# Side-chain changes in a minibinder against an Eptatretus burgeri galectin

An arginine in a loop of the target meets both helices of the binder studied here, offering a positive charge at its tip and a hydrocarbon stem along its length. Beside it lie strands bearing nonpolar and aromatic side chains, with further charged residues around them. The target is a galectin from Eptatretus burgeri, possibly a single domain of that protein, and the binder has 66 residues.

Target sequence: MASLLTVPVPSHYFHILLQNLQPGPCPQDSYVKGTVAERFPLASSRQNILKIVLHEGMQDEETPAHITINVYFFGSLAEEADSTIREADLLALTGFQVTNSPSRKKDGHFHLQLELSKEDHSVVFF

Starting binder sequence: SREERLYLARRIDMWLTAAEIWKPEFEEEIKDGEASEEDKEAARNFIKWFEGNSGRLDALVEELEQ

Every structure and outcome described here comes from computational prediction, and none from a binding experiment.

The binder's first helix supplies most of the starting interface. Its R10 and R11 face acidic target residues, M14 through W22 run across the target's I49, Y72 and F74, and E25 reaches the target's K51. The loop arginine, target R46, pairs with binder D13 and with D58 of the second helix. Each design is made from, and compared with, the best sequence so far, called the template.

## Design 1: R11->M and E25->K

R11->M removes the binder's salt bridges to target E115 and D120, while E25->K reverses a charge that pairs with target K51. Together they are predicted to destabilize the complex severely, and the template is kept. No reliable binding arrangement emerges. Both changes plausibly spoil the match of charges, but their effects cannot be separated.

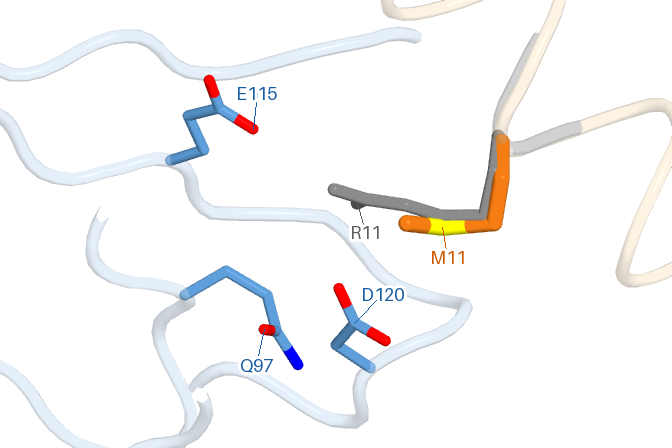
R11->M, overlaid on the template's pose near target Q97, E115 and D120, with the old side chain gray, the new one orange and target residues blue. Throughout, dashed lines are the polar contacts of just the one model drawn; a bond that most other predictions lack is treated as absent in the text.

## Design 2: R11->M and D39->A

R11->M again replaces the partner of target E115 and D120, now alongside D39->A, at a second-helix position with no persistent target contact. This design is a far poorer predicted binder, has no dependable pose, and is set aside. Suspicion falls on the lost arginine, although a contribution from D39->A is not excluded.

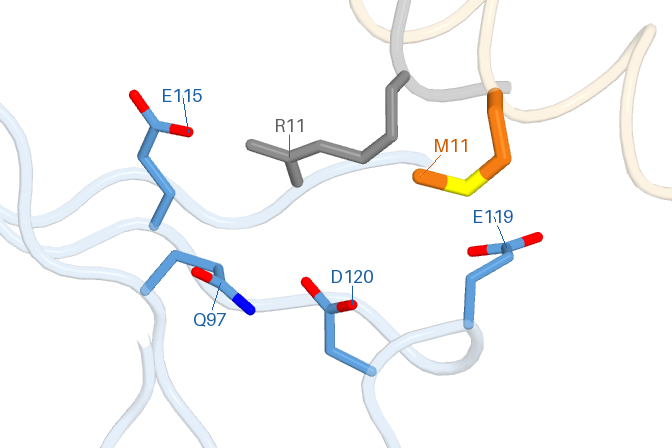
R11->M with target Q97, E115, E119 and D120.

## Design 3: R11->T

R11->T alone puts a short, neutral side chain in place of the arginine bridging target E115 and D120. Predicted affinity decreases sharply, so R11 stays. The binder's placement is again uncertain. Since neither threonine nor methionine can form a salt bridge, the simplest inference is that the starting design depends on a positive charge reaching these carboxylates.

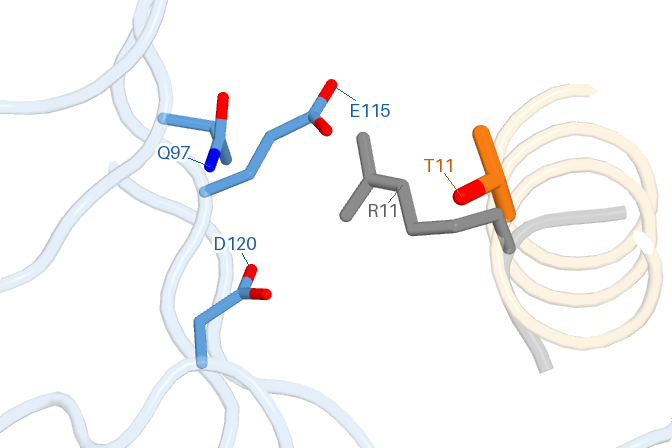
R11->T with target Q97, E115 and D120.

## Design 4: D13->A

Binder D13 lies against target R46, forms a salt bridge with it and hydrogen-bonds to target Q47. With D13->A, the design is expected to be a weaker binder and is not retained. Its contacts cannot be assigned with confidence. Alanine gives up the polar interactions and is probably too small to offer much surface in return.

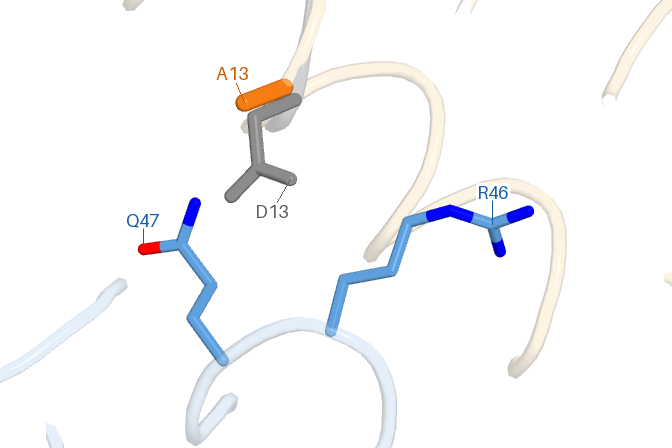
D13->A beside target R46 and Q47.

## Design 5: E20->Y and W22->Y

E20->Y replaces a hydrogen-bond partner of target S45. W22->Y replaces a tryptophan that hydrogen-bonds to target Y72 and rests against target P102. The pair is predicted to destabilize the complex, leaving the template as it is and yielding no trustworthy pose. Tyrosine may be too bulky at binder position 20 or a poor geometric substitute for the indole at 22, but neither change is tested alone.

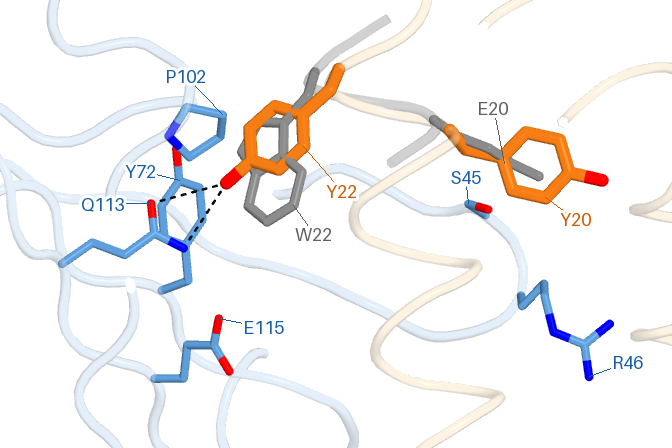
E20->Y and W22->Y among target S45, R46, Y72, P102, Q113 and E115.

## Design 6: F26->P

F26->P exchanges the binder ring that touches target P102 for a proline. The result is a poorer predicted binder whose position on the target is unresolved, and F26 is kept. Proline offers less surface and lacks the backbone NH used in helical hydrogen bonding, so lost contact and a distorted helix are both possible causes.

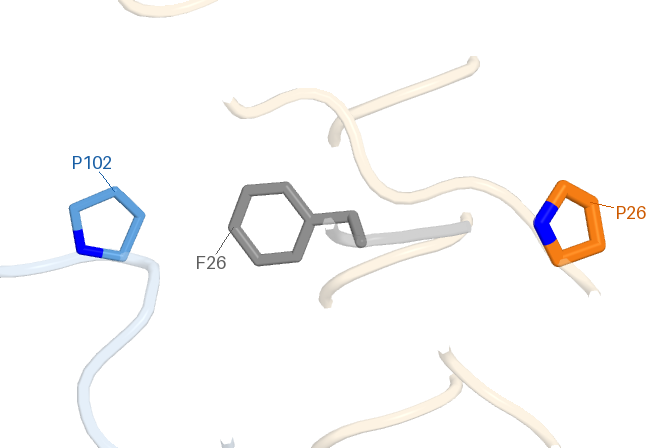
F26->P, overlaid on the template's pose next to target P102.

## Design 7: T17->D

Binder T17 sits in the middle of the interface against target Q47 and I49. T17->D brings a large decrease in predicted affinity and is dropped. Without a credible pose the reason is conjectural, but aspartate removes threonine's methyl group and would hold a charge against an isoleucine, where shedding water is costly.

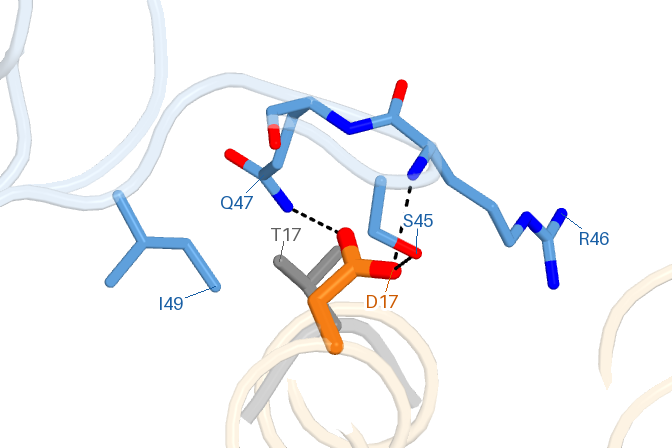
T17->D with target S45, R46, Q47 and I49.

## Design 8: M14->K

M14->K alters a binder residue that contacts target F74 and S117. The change is predicted to stabilize the complex, and this design becomes the template.

K14 keeps the contact with F74, hydrogen-bonds to S117 and forms a salt bridge with target D120. Lysine seems to suit this boundary between aromatic and acidic surfaces, its hydrocarbon stem standing in for methionine while its amine reaches polar partners. Elsewhere, binder T17 gains contact with F74 and a backbone hydrogen bond to target S45, and binder E25 gains a salt bridge to target K106. The binder's Y7–D120 hydrogen bond, R10–E119 salt bridge and close packing of D13 against R46 are lost, so the benefit may reflect a wider adjustment.

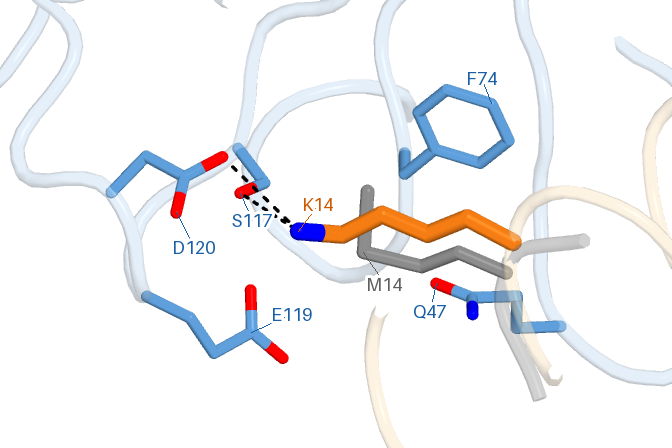
M14->K with target Q47, F74, S117, E119 and D120.

## Design 9: A18->V

Binder A18 only grazes target I49 and F74. After A18->V, predicted affinity is essentially unchanged, and the template keeps its alanine.

The valine does reach target Y72, F74 and P102. Binder E20 also engages target S45 and R46, and binder W22 meets target S103. However, T17 loses its backbone hydrogen bond to S45, and E25 loses its salt bridges to target K51 and K106. The gains and losses may cancel.

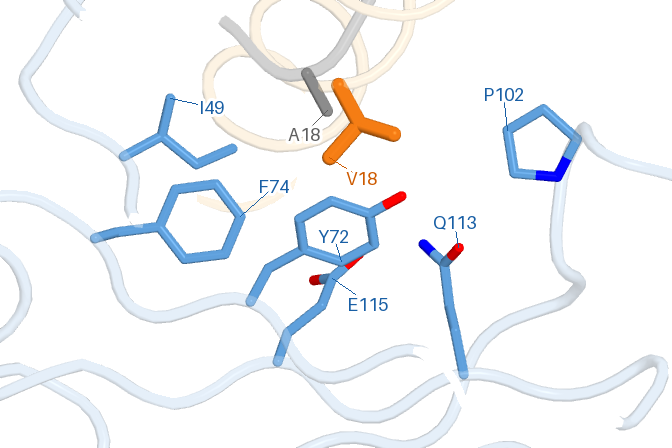
A18->V among target I49, Y72, F74, P102, Q113 and E115.

## Design 10: E25->L

In the template, binder E25 forms salt bridges with target K51 and K106 and lies along the latter. E25->L is expected to make a much weaker binder and is not carried forward. No firm pose is obtained. Leucine could touch a lysine's stem but cannot balance its charge, which probably suits this basic patch poorly.

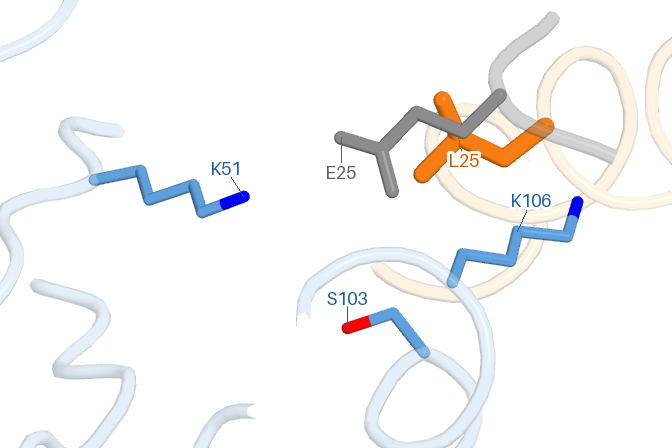
E25->L near target K51, S103 and K106.

## Design 11: D58->Q

D58->Q neutralizes the second-helix residue that forms a salt bridge with target R46. The complex is predicted to be strongly destabilized, with no well-defined pose, so D58 remains. Glutamine can hydrogen-bond but is longer and uncharged, suggesting that the short carboxylate helps anchor this helix to the arginine.

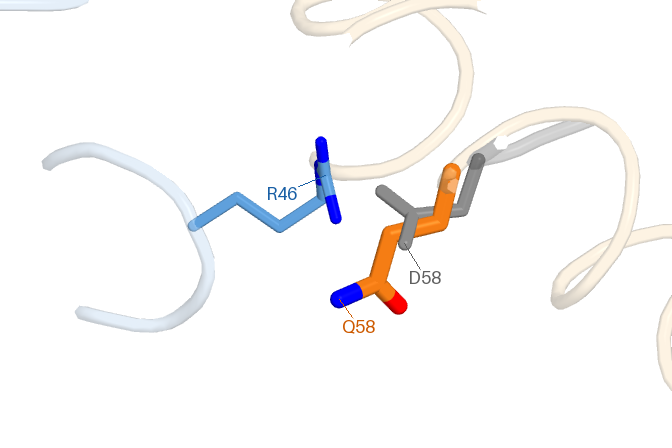
D58->Q opposite target R46.

## Design 12: E25->H

E25->H offers target K51 and K106 an imidazole ring in place of their glutamate partner. This is a far poorer predicted binder, and the template stands. The model cannot place it reliably. Histidine is polar but not acidic, so polarity alone appears insufficient here.

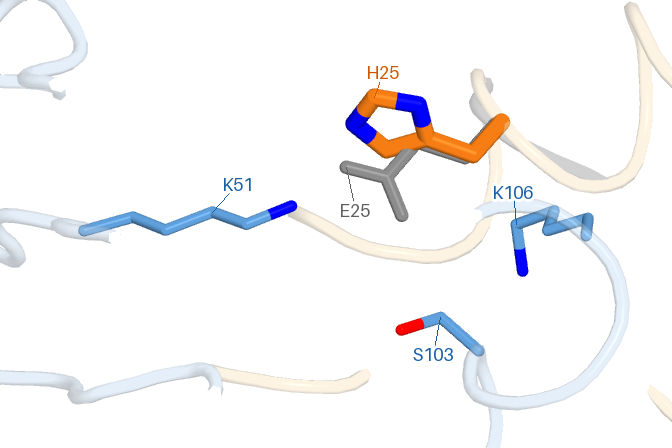
E25->H, overlaid on the template's pose near target K51, S103 and K106.

## Design 13: R10->Y

Binder R10 still touches target E119 in the template, though without a salt bridge. R10->Y causes a steep decrease in predicted affinity, leaves the pose uncertain, and is discarded. That modest contact does not explain so large an effect. Arginine may provide a general attraction to the acidic patch, or the rigid ring may fit badly.

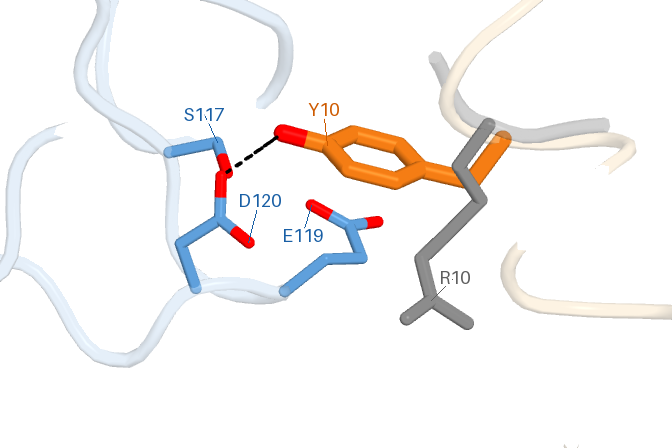
R10->Y with target S117, E119 and D120.

## Design 14: E25->D

E25->D shortens the binder side chain that bridges target K51 and K106 by one methylene, keeping its charge. The design is expected to be a weaker binder, so glutamate is retained.

D25 still touches K106 but makes neither salt bridge. The penalty is smaller than with leucine or histidine, which suggests that negative charge helps and that glutamate's reach adds to it.

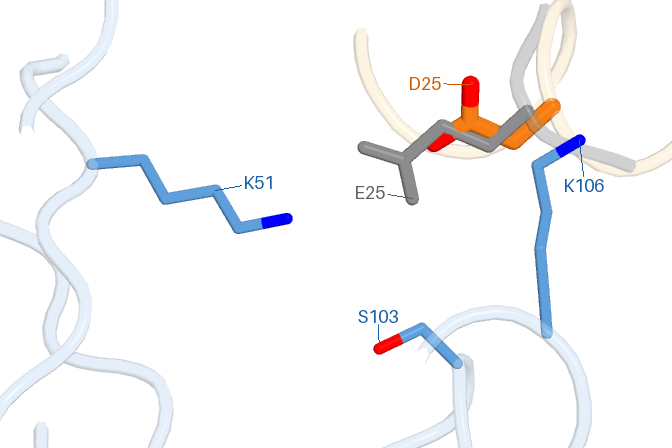
E25->D near target K51, S103 and K106.

## Design 15: D13->L and A18->V

D13->L removes a salt bridge to target R46 and a hydrogen bond to target Q47, while A18->V enlarges the residue that lightly contacts target I49 and F74. Predicted affinity increases, and both changes enter the template.

L13 lies against R46 and Q47, and V18 against target Y72, F74 and P102. Binder E20 now forms a salt bridge with R46, while binder I21 reaches Y72 and W22 reaches target S103. As in design 9, T17 loses its backbone hydrogen bond and E25 its salt bridges, so those particular bridges are not indispensable.

Because A18->V alone has no clear effect, the gain points to D13->L, either by itself or in concert with valine. Leucine may cover the arginine's stem as alanine could not, while E20 and D58 satisfy its charge.

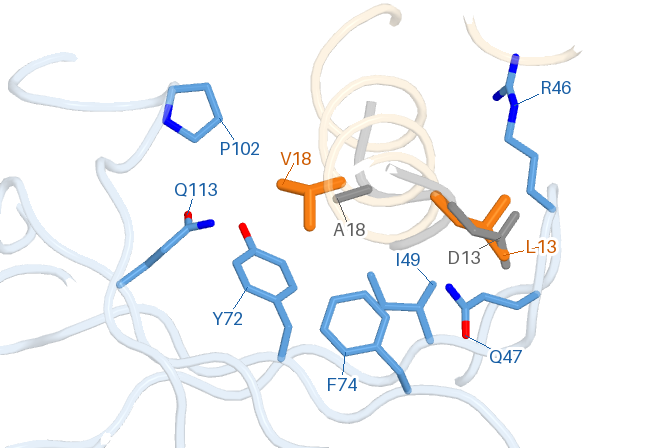
D13->L and A18->V with target R46, Q47, I49, Y72, F74, P102 and Q113.

## Design 16: P24->K

P24->K replaces a first-helix proline that has no lasting contact with the target. The design is a better predicted binder and becomes the template.

K24 makes no lasting target contact either, so the effect appears indirect: removing proline may let the helix adopt a more favorable shape. Binder V18 gains contact with target I49, W22 meets target K105, and E25 recovers its salt bridge to target K51. The binder's L13, I21 and W22 lose their contacts with target Q47, Y72 and S103, respectively.

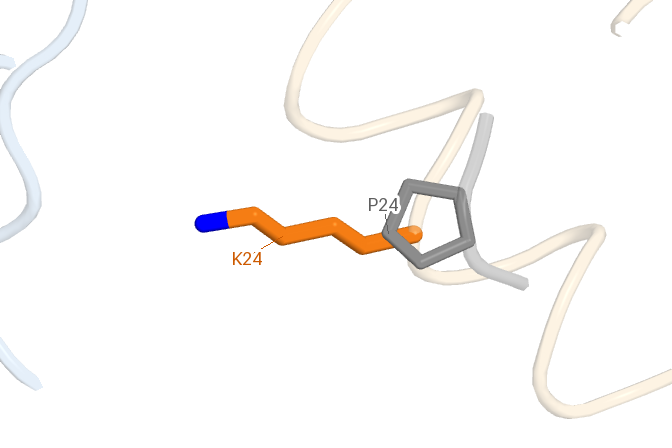
P24->K, with no target residue near enough to be drawn.

## The resulting binder

Design 16 is the best overall, carrying D13->L, M14->K, A18->V and P24->K. It is expected to be a much stronger binder than the starting design, and its interface is predicted with confidence.

Final binder sequence: SREERLYLARRILKWLTVAEIWKKEFEEEIKDGEASEEDKEAARNFIKWFEGNSGRLDALVEELEQ

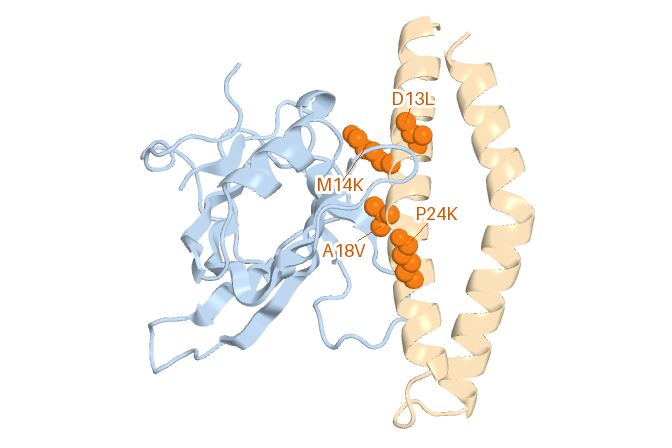
The final complex, with the target pale blue, the binder pale orange and the side chains that differ from the start as orange spheres.

## What the predictions favor against this target

At the center, the predictions favor uncharged side chains over target I49, Y72 and F74, supplied by binder T17, V18 and I21. Binder W22 adds a hydrogen bond to Y72 and contact with target P102, and both W22 and F26 lie against target K105.

Around this center, they favor complementary charges with enough reach. Binder K14 spans from target F74 to S117, E119 and D120. Arginines at binder positions 10 and 11 are worth keeping, since replacing either is costly in the templates tested, although neither holds a steady contact in the final model. Target R46 is best served by the carboxylates of binder E20 and D58, with L13 alongside in the presence of V18. Target K51 and K105 pair with binder E25, and target R104 with binder E38, a contact that is not tested.

The predictions disfavor aspartate at binder position 17, alanine at 13, loss of the acid at 58, and a shorter or non-acidic side chain at 25. They also disfavor proline at 24 or 26, even though position 24 makes no steady contact with the target.